The starting design is a 69-residue minibinder directed at a DUF868 domain-containing protein from the flowering plants (Mesangiospermae).

Target: MQSLSRSIRGQSLHEPPPFAEKITEDPVTTKTAQSTVTCVYLANIATCWRKVTIIWCKNLMNHSLSIRIDSLDGGFHYTCKIDLKPWHFWSKKGYKSFEVEGNQVEVYWDLRSAKFGGGPEPCSDFYVALVCDQEIVLLLGDMKKKAYKRTKSRPALVEALLYYKKENVFAKKSFATRVKFDENRKEHDIVVESSTSGSKDPEMWISIDGIVLIHVKNLQWKFRGNQTLQVNMQPVQVFWDVHDWLFSSPGTGHGLFIFKPGPPESESDHDRDGNGGIDSDHSSPYYSTQTSNSTSSDFCLFLHAYKIE

Starting design: GYYLLEIDYELNGVPRTVYFDFSQSDYEDEELLKDLLRNFILRNMGLPPQFFWEVFYDILDFIRKFVGQ

The binder's first strand pairs with the target's N-terminal strand, roughly Ser5 to Leu13. Its second and third helices lie across a sheet bearing the target's Tyr164, Phe239, Ile258 and Phe302, and the third also covers the target's Arg6 and Ile8. Every structure and change in binding described here comes from computation, with nothing measured. The starting design serves as the current lead until a mutant outscores it.

The first mutant combines D21F and R38F. The binder's Asp21, in the second strand, has no stable contact, while Arg38, in the second helix, lies against the target's Leu256, Ile258 and Phe302. Predicted binding is greatly reduced. The complex cannot be modelled reliably, so explanations are tentative: a rigid ring may fit poorly where arginine's flexible chain lay, or the charge of Asp21 may be missed.

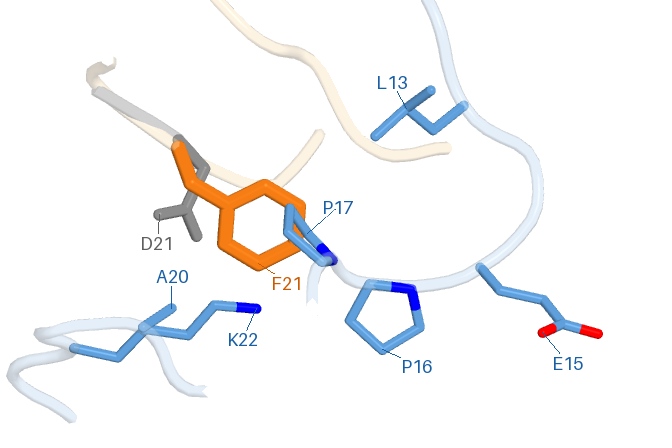
D21F laid onto the lead's pose near the target's Pro16, Pro17 and Lys22, with the old side chain gray, the new one orange and target residues blue. The close-ups each come from a single predicted structure, whose polar contacts are dashed; only those that persist from model to model count as bonds in the text.

Next come E31Q and Q50D. The binder's Glu31, in the second helix, hydrogen-bonds to the target's His254, and Gln50, in the third, to the target's Gln2. This mutant scores below the lead, and its placement is uncertain. Neutralizing one side chain and shortening and charging the other could disturb either bond.

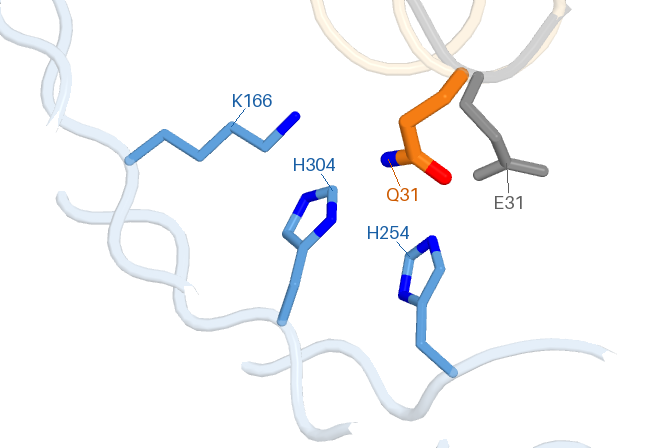
E31Q laid onto the lead's pose beside the target's Lys166, His254 and His304.

W53R and Y57Q replace aromatic residues in the third helix. The binder's Trp53 covers the target's Arg224, Gly225, Phe239, Trp240, Asp241 and Leu256 and hydrogen-bonds to the Gly225 backbone. Tyr57 rests on the target's Arg224 and bonds to Asp241. The pair is far inferior by the score, with no trustworthy binding geometry. Plausibly, arginine cannot replace the broad indole surface and is unwelcome beside Arg224, although the substitutions are not separated.

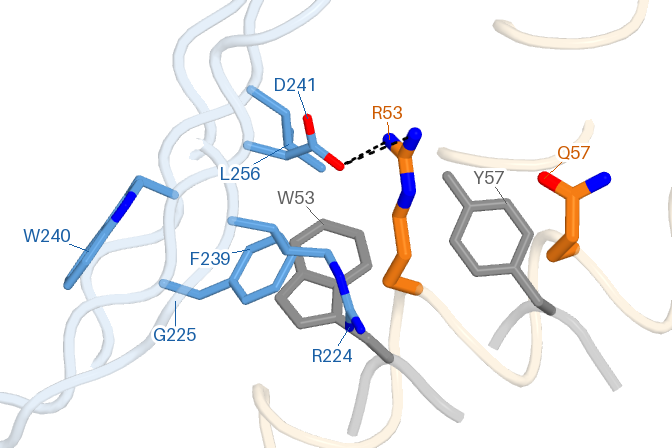
W53R and Y57Q with the target's Arg224, Phe239 and Asp241.

The fourth mutant carries Y9N, Y19F and I59V. The binder's Tyr9, in the first strand, touches the target's Leu4 and Arg6, and Ile59 touches the target's Ile8; Tyr19 makes no lasting contact. It scores far below the lead and cannot be placed with confidence. Smaller side chains at 9 and 59 may leave the target's strand poorly supported.

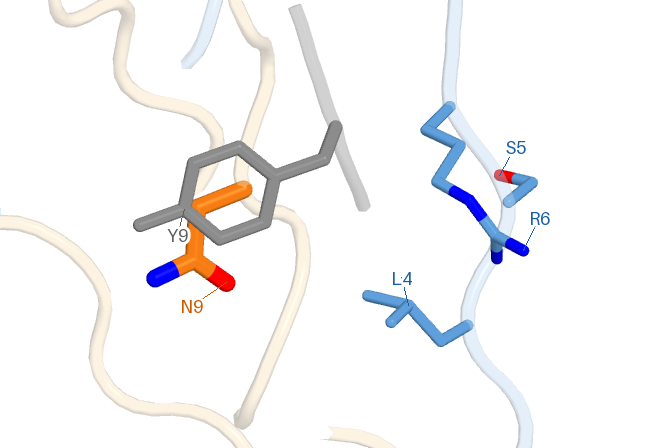
Y9N laid onto the lead's pose beside the target's Leu4, Ser5 and Arg6.

L5A and E6D both fall in the pairing strand. The binder's Leu5 contacts the target's Ile8, while Glu6 holds the target's Arg9 by a backbone hydrogen bond and a salt bridge. Predicted binding is essentially unchanged, and the lead is kept. Asp6 preserves both links, whereas Ala5 only grazes the target; elsewhere, the binder's Asp35 loses its bond to the target's Tyr164. Backbone pairing and charge seem to matter more here than side-chain length.

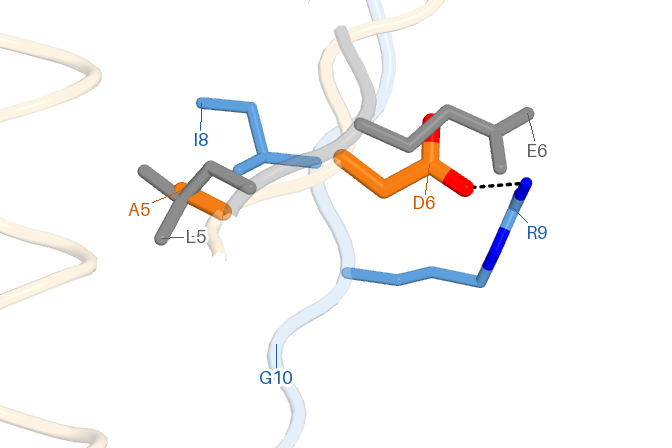
L5A and E6D along the target's Ile8, Arg9 and Gly10.

Now consider R16H with P49H. The binder's Arg16 has no persistent partner on the target. Pro49, near the start of the third helix, nestles against the target's Asn226, Phe239 and Pro264. The score falls far below the lead's, and no dependable complex emerges. Proline is compact and suits the beginning of a helix, so histidine may cost both fit and local structure.

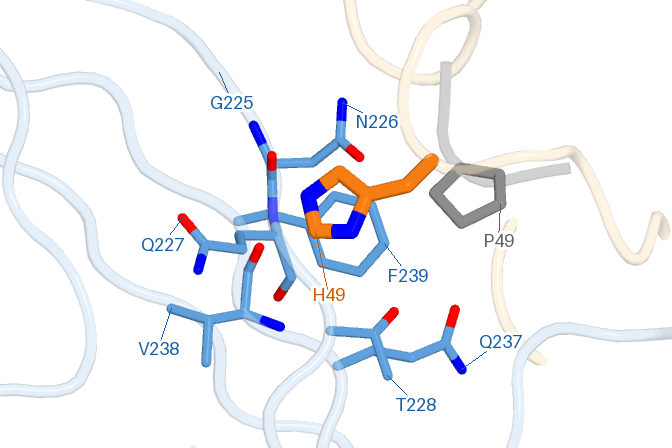
P49H laid onto the lead's pose near the target's Asn226, Gln237 and Phe239.

E31R reverses the charge facing the target's His254. It comes with R43K, where the binder's arginine lies on the target's Tyr163 and bonds to the Asp298 backbone. Predicted binding is reduced, and the orientation is doubtful. Both mutants lacking Glu31 fare worse, consistent with a preference for an acid there, but lysine may also be a poor substitute for the flat guanidinium group.

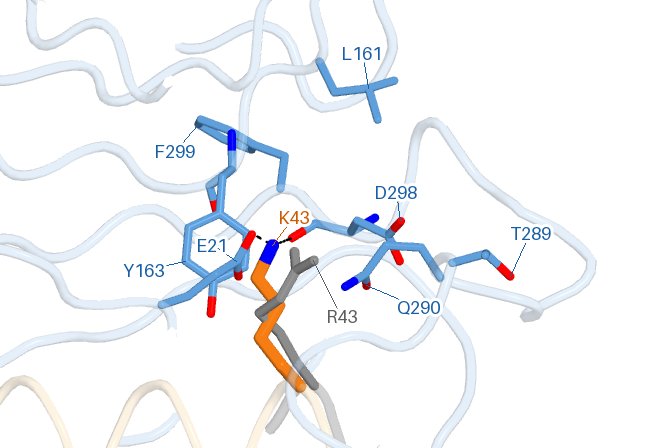
R43K with the target's Glu21, Tyr163 and Asp298.

The eighth mutant joins L5S, P49Q and F52I. The binder's Leu5 meets the target's Ile8, Pro49 sits by Phe239 and Pro264, and Phe52 rests on Phe239 and Ile258. It is much inferior by the score, without a credible docked structure. Since alanine is tolerated at 5, suspicion falls more on the thinned hydrophobic cover over the target's Phe239.

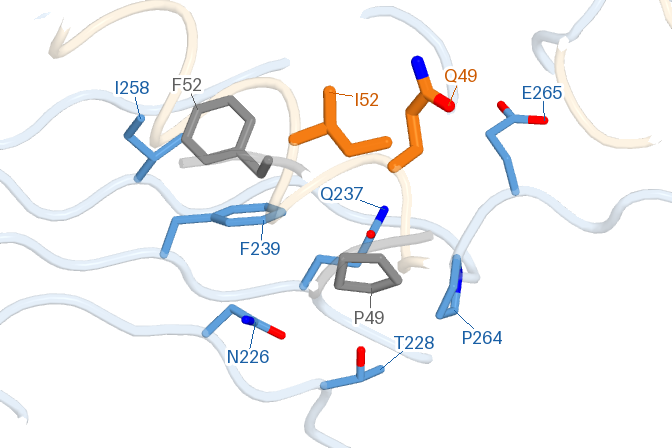
P49Q and F52I laid onto the lead's pose around the target's Phe239, Ile258 and Pro264.

V14E, S25A and N39F follow. The binder's Val14 and Ser25 make no consistent target contact, while Asn39, in the second helix, touches the target's Tyr164 and Phe302. Predicted binding is greatly improved, and this becomes the current lead. Phe39 contacts the target's Ile23, Tyr163, Tyr164 and Cys300, while Glu14 and Ala25 stay out of the interface. The binder's Asp21 gains a salt bridge to the target's Lys22, though Leu11 and Asn12 let go of the target's N-terminus. Filling a nonpolar, aromatic patch with a ring is the likeliest explanation, although N39F is not tested alone.

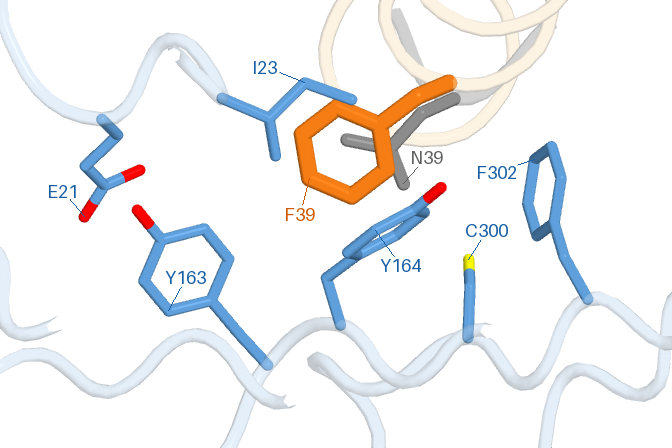
N39F among the target's Ile23, Tyr163, Tyr164 and Cys300.

On this new background, E54W and Y57S alter the third helix. The binder's Glu54 forms a salt bridge with the target's Arg6, and Tyr57 hydrogen-bonds to the target's Arg224 and Asp241. The mutant scores about level with the lead and is not carried forward. Trp54 finds no steady partner and Ser57 merely brushes Arg224, while the binder's Asn12 regains the target's N-terminus. Both original side chains appear dispensable, which points to Trp53 as the more probable cause of the W53R/Y57Q decline.

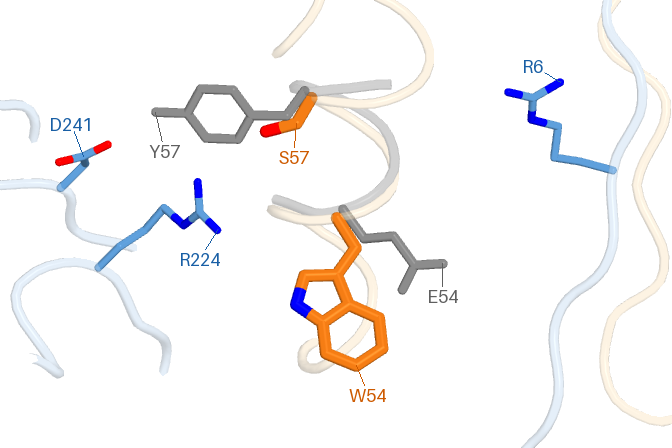
E54W and Y57S with the target's Arg6, Arg224 and Asp241.

F39M replaces the binder's ring at the target's Ile23, Tyr163, Tyr164 and Cys300, and V55I enlarges a valine lying against the target's Arg6. The result is inferior by the score. Ile55 still touches Arg6. Met39 keeps both tyrosines and reaches Phe302 but loses Ile23 and Cys300, and the binder's Asp21 parts from Lys22. This suggests that a flexible chain fills the patch less well than a ring.

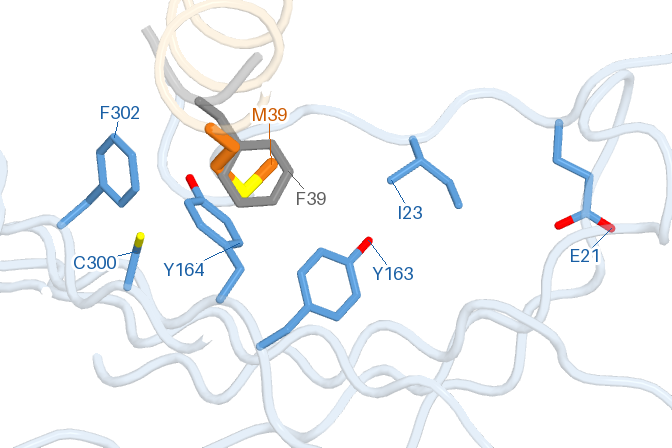
F39M with the target's Ile23, Tyr163, Tyr164 and Phe302.

Another mutant combines L5F, D35N and F51L. The binder's Leu5 adjoins the target's Ile8; Asp35 forms a salt bridge with Lys166, bonds to His304 and touches Phe302; Phe51 covers the target's Gln2 to Leu4. Predicted binding drops sharply, and the modelled arrangement is unreliable. Crowding at 5, lost charge at 35 or reduced surface at 51 could each be responsible.

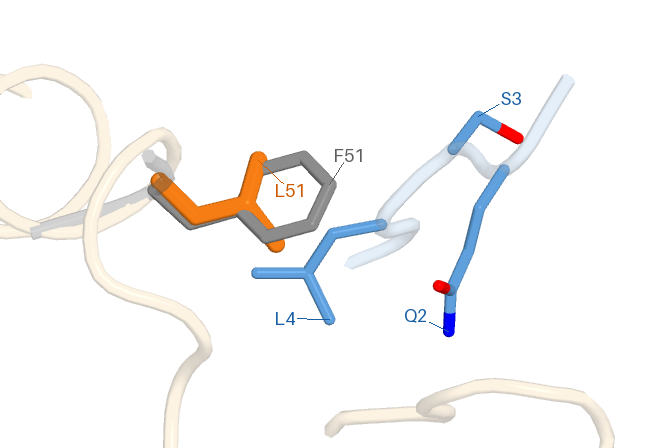
F51L laid onto the lead's pose beside the target's Gln2, Ser3 and Leu4.

Q24E and D58E each introduce a glutamate. The binder's Gln24, in the first helix, has no regular contact, whereas Asp58, in the third, forms a salt bridge with the target's Arg6. This mutant scores above the lead and replaces it. Glu58 keeps the bridge and Glu24 remains unengaged, while the binder's Glu31 loses its bond to His254 and Tyr9 and Leu47 leave the target's Leu4. The contacts do not explain the gain, though glutamate generally suits a helix better than aspartate.

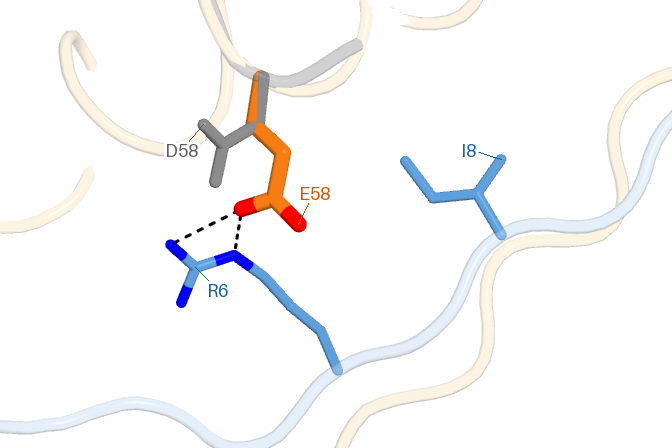
D58E beside the target's Arg6 and Ile8.

G1S, E10S and E58A are then made together. The binder's Gly1 skims the target's Leu13, Glu10 pairs through its backbone with Ser5, and Glu58 forms the bridge to Arg6. The mutant scores far below the lead. Ser1 and Ser10 retain their predecessors' contacts, but Ala58 touches Arg6 without a salt bridge. The binder shifts, and its Trp53 loses a bond to the target's Trp240 backbone. The missing acid at 58 is the most plausible cause, though not an isolated one.

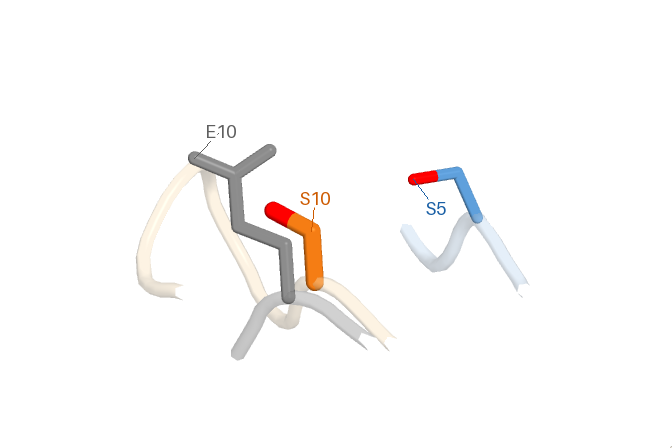
E10S beside the target's Ser5.

The best design overall is therefore the Q24E/D58E mutant, which also carries V14E, S25A and N39F. It scores far above the start, and its interface is modelled with confidence.

Final design: GYYLLEIDYELNGEPRTVYFDFSEADYEDEELLKDLLRFFILRNMGLPPQFFWEVFYEILDFIRKFVGQ

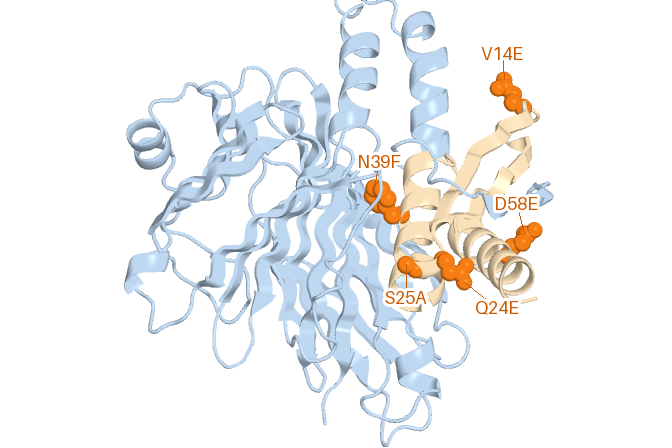
The final complex, with the target pale blue, the binder pale orange and side chains that differ from the start as orange spheres.

The predictions favor a binder that pairs a strand with the target's Ser5 to Leu13 and covers the neighboring sheet with hydrophobic side chains. They favor phenylalanine at binder position 39, against the target's Ile23, Tyr163 and Tyr164, and keeping Pro49, Phe52 and Trp53 around the target's Phe239. Acids suit the basic partners: glutamate at 58 for Arg6, either acid at 6 for Arg9, and probably aspartate at 35 for Lys166. Binder positions 54 and 57 look more permissive. Glu31, Arg38, Arg43, Tyr9 and Phe51 are prudently kept, though the evidence comes only from combined substitutions. The changes to avoid, by these predictions, are polar or smaller residues over the target's Phe239, methionine in place of the ring at 39, and loss of the charge at 58.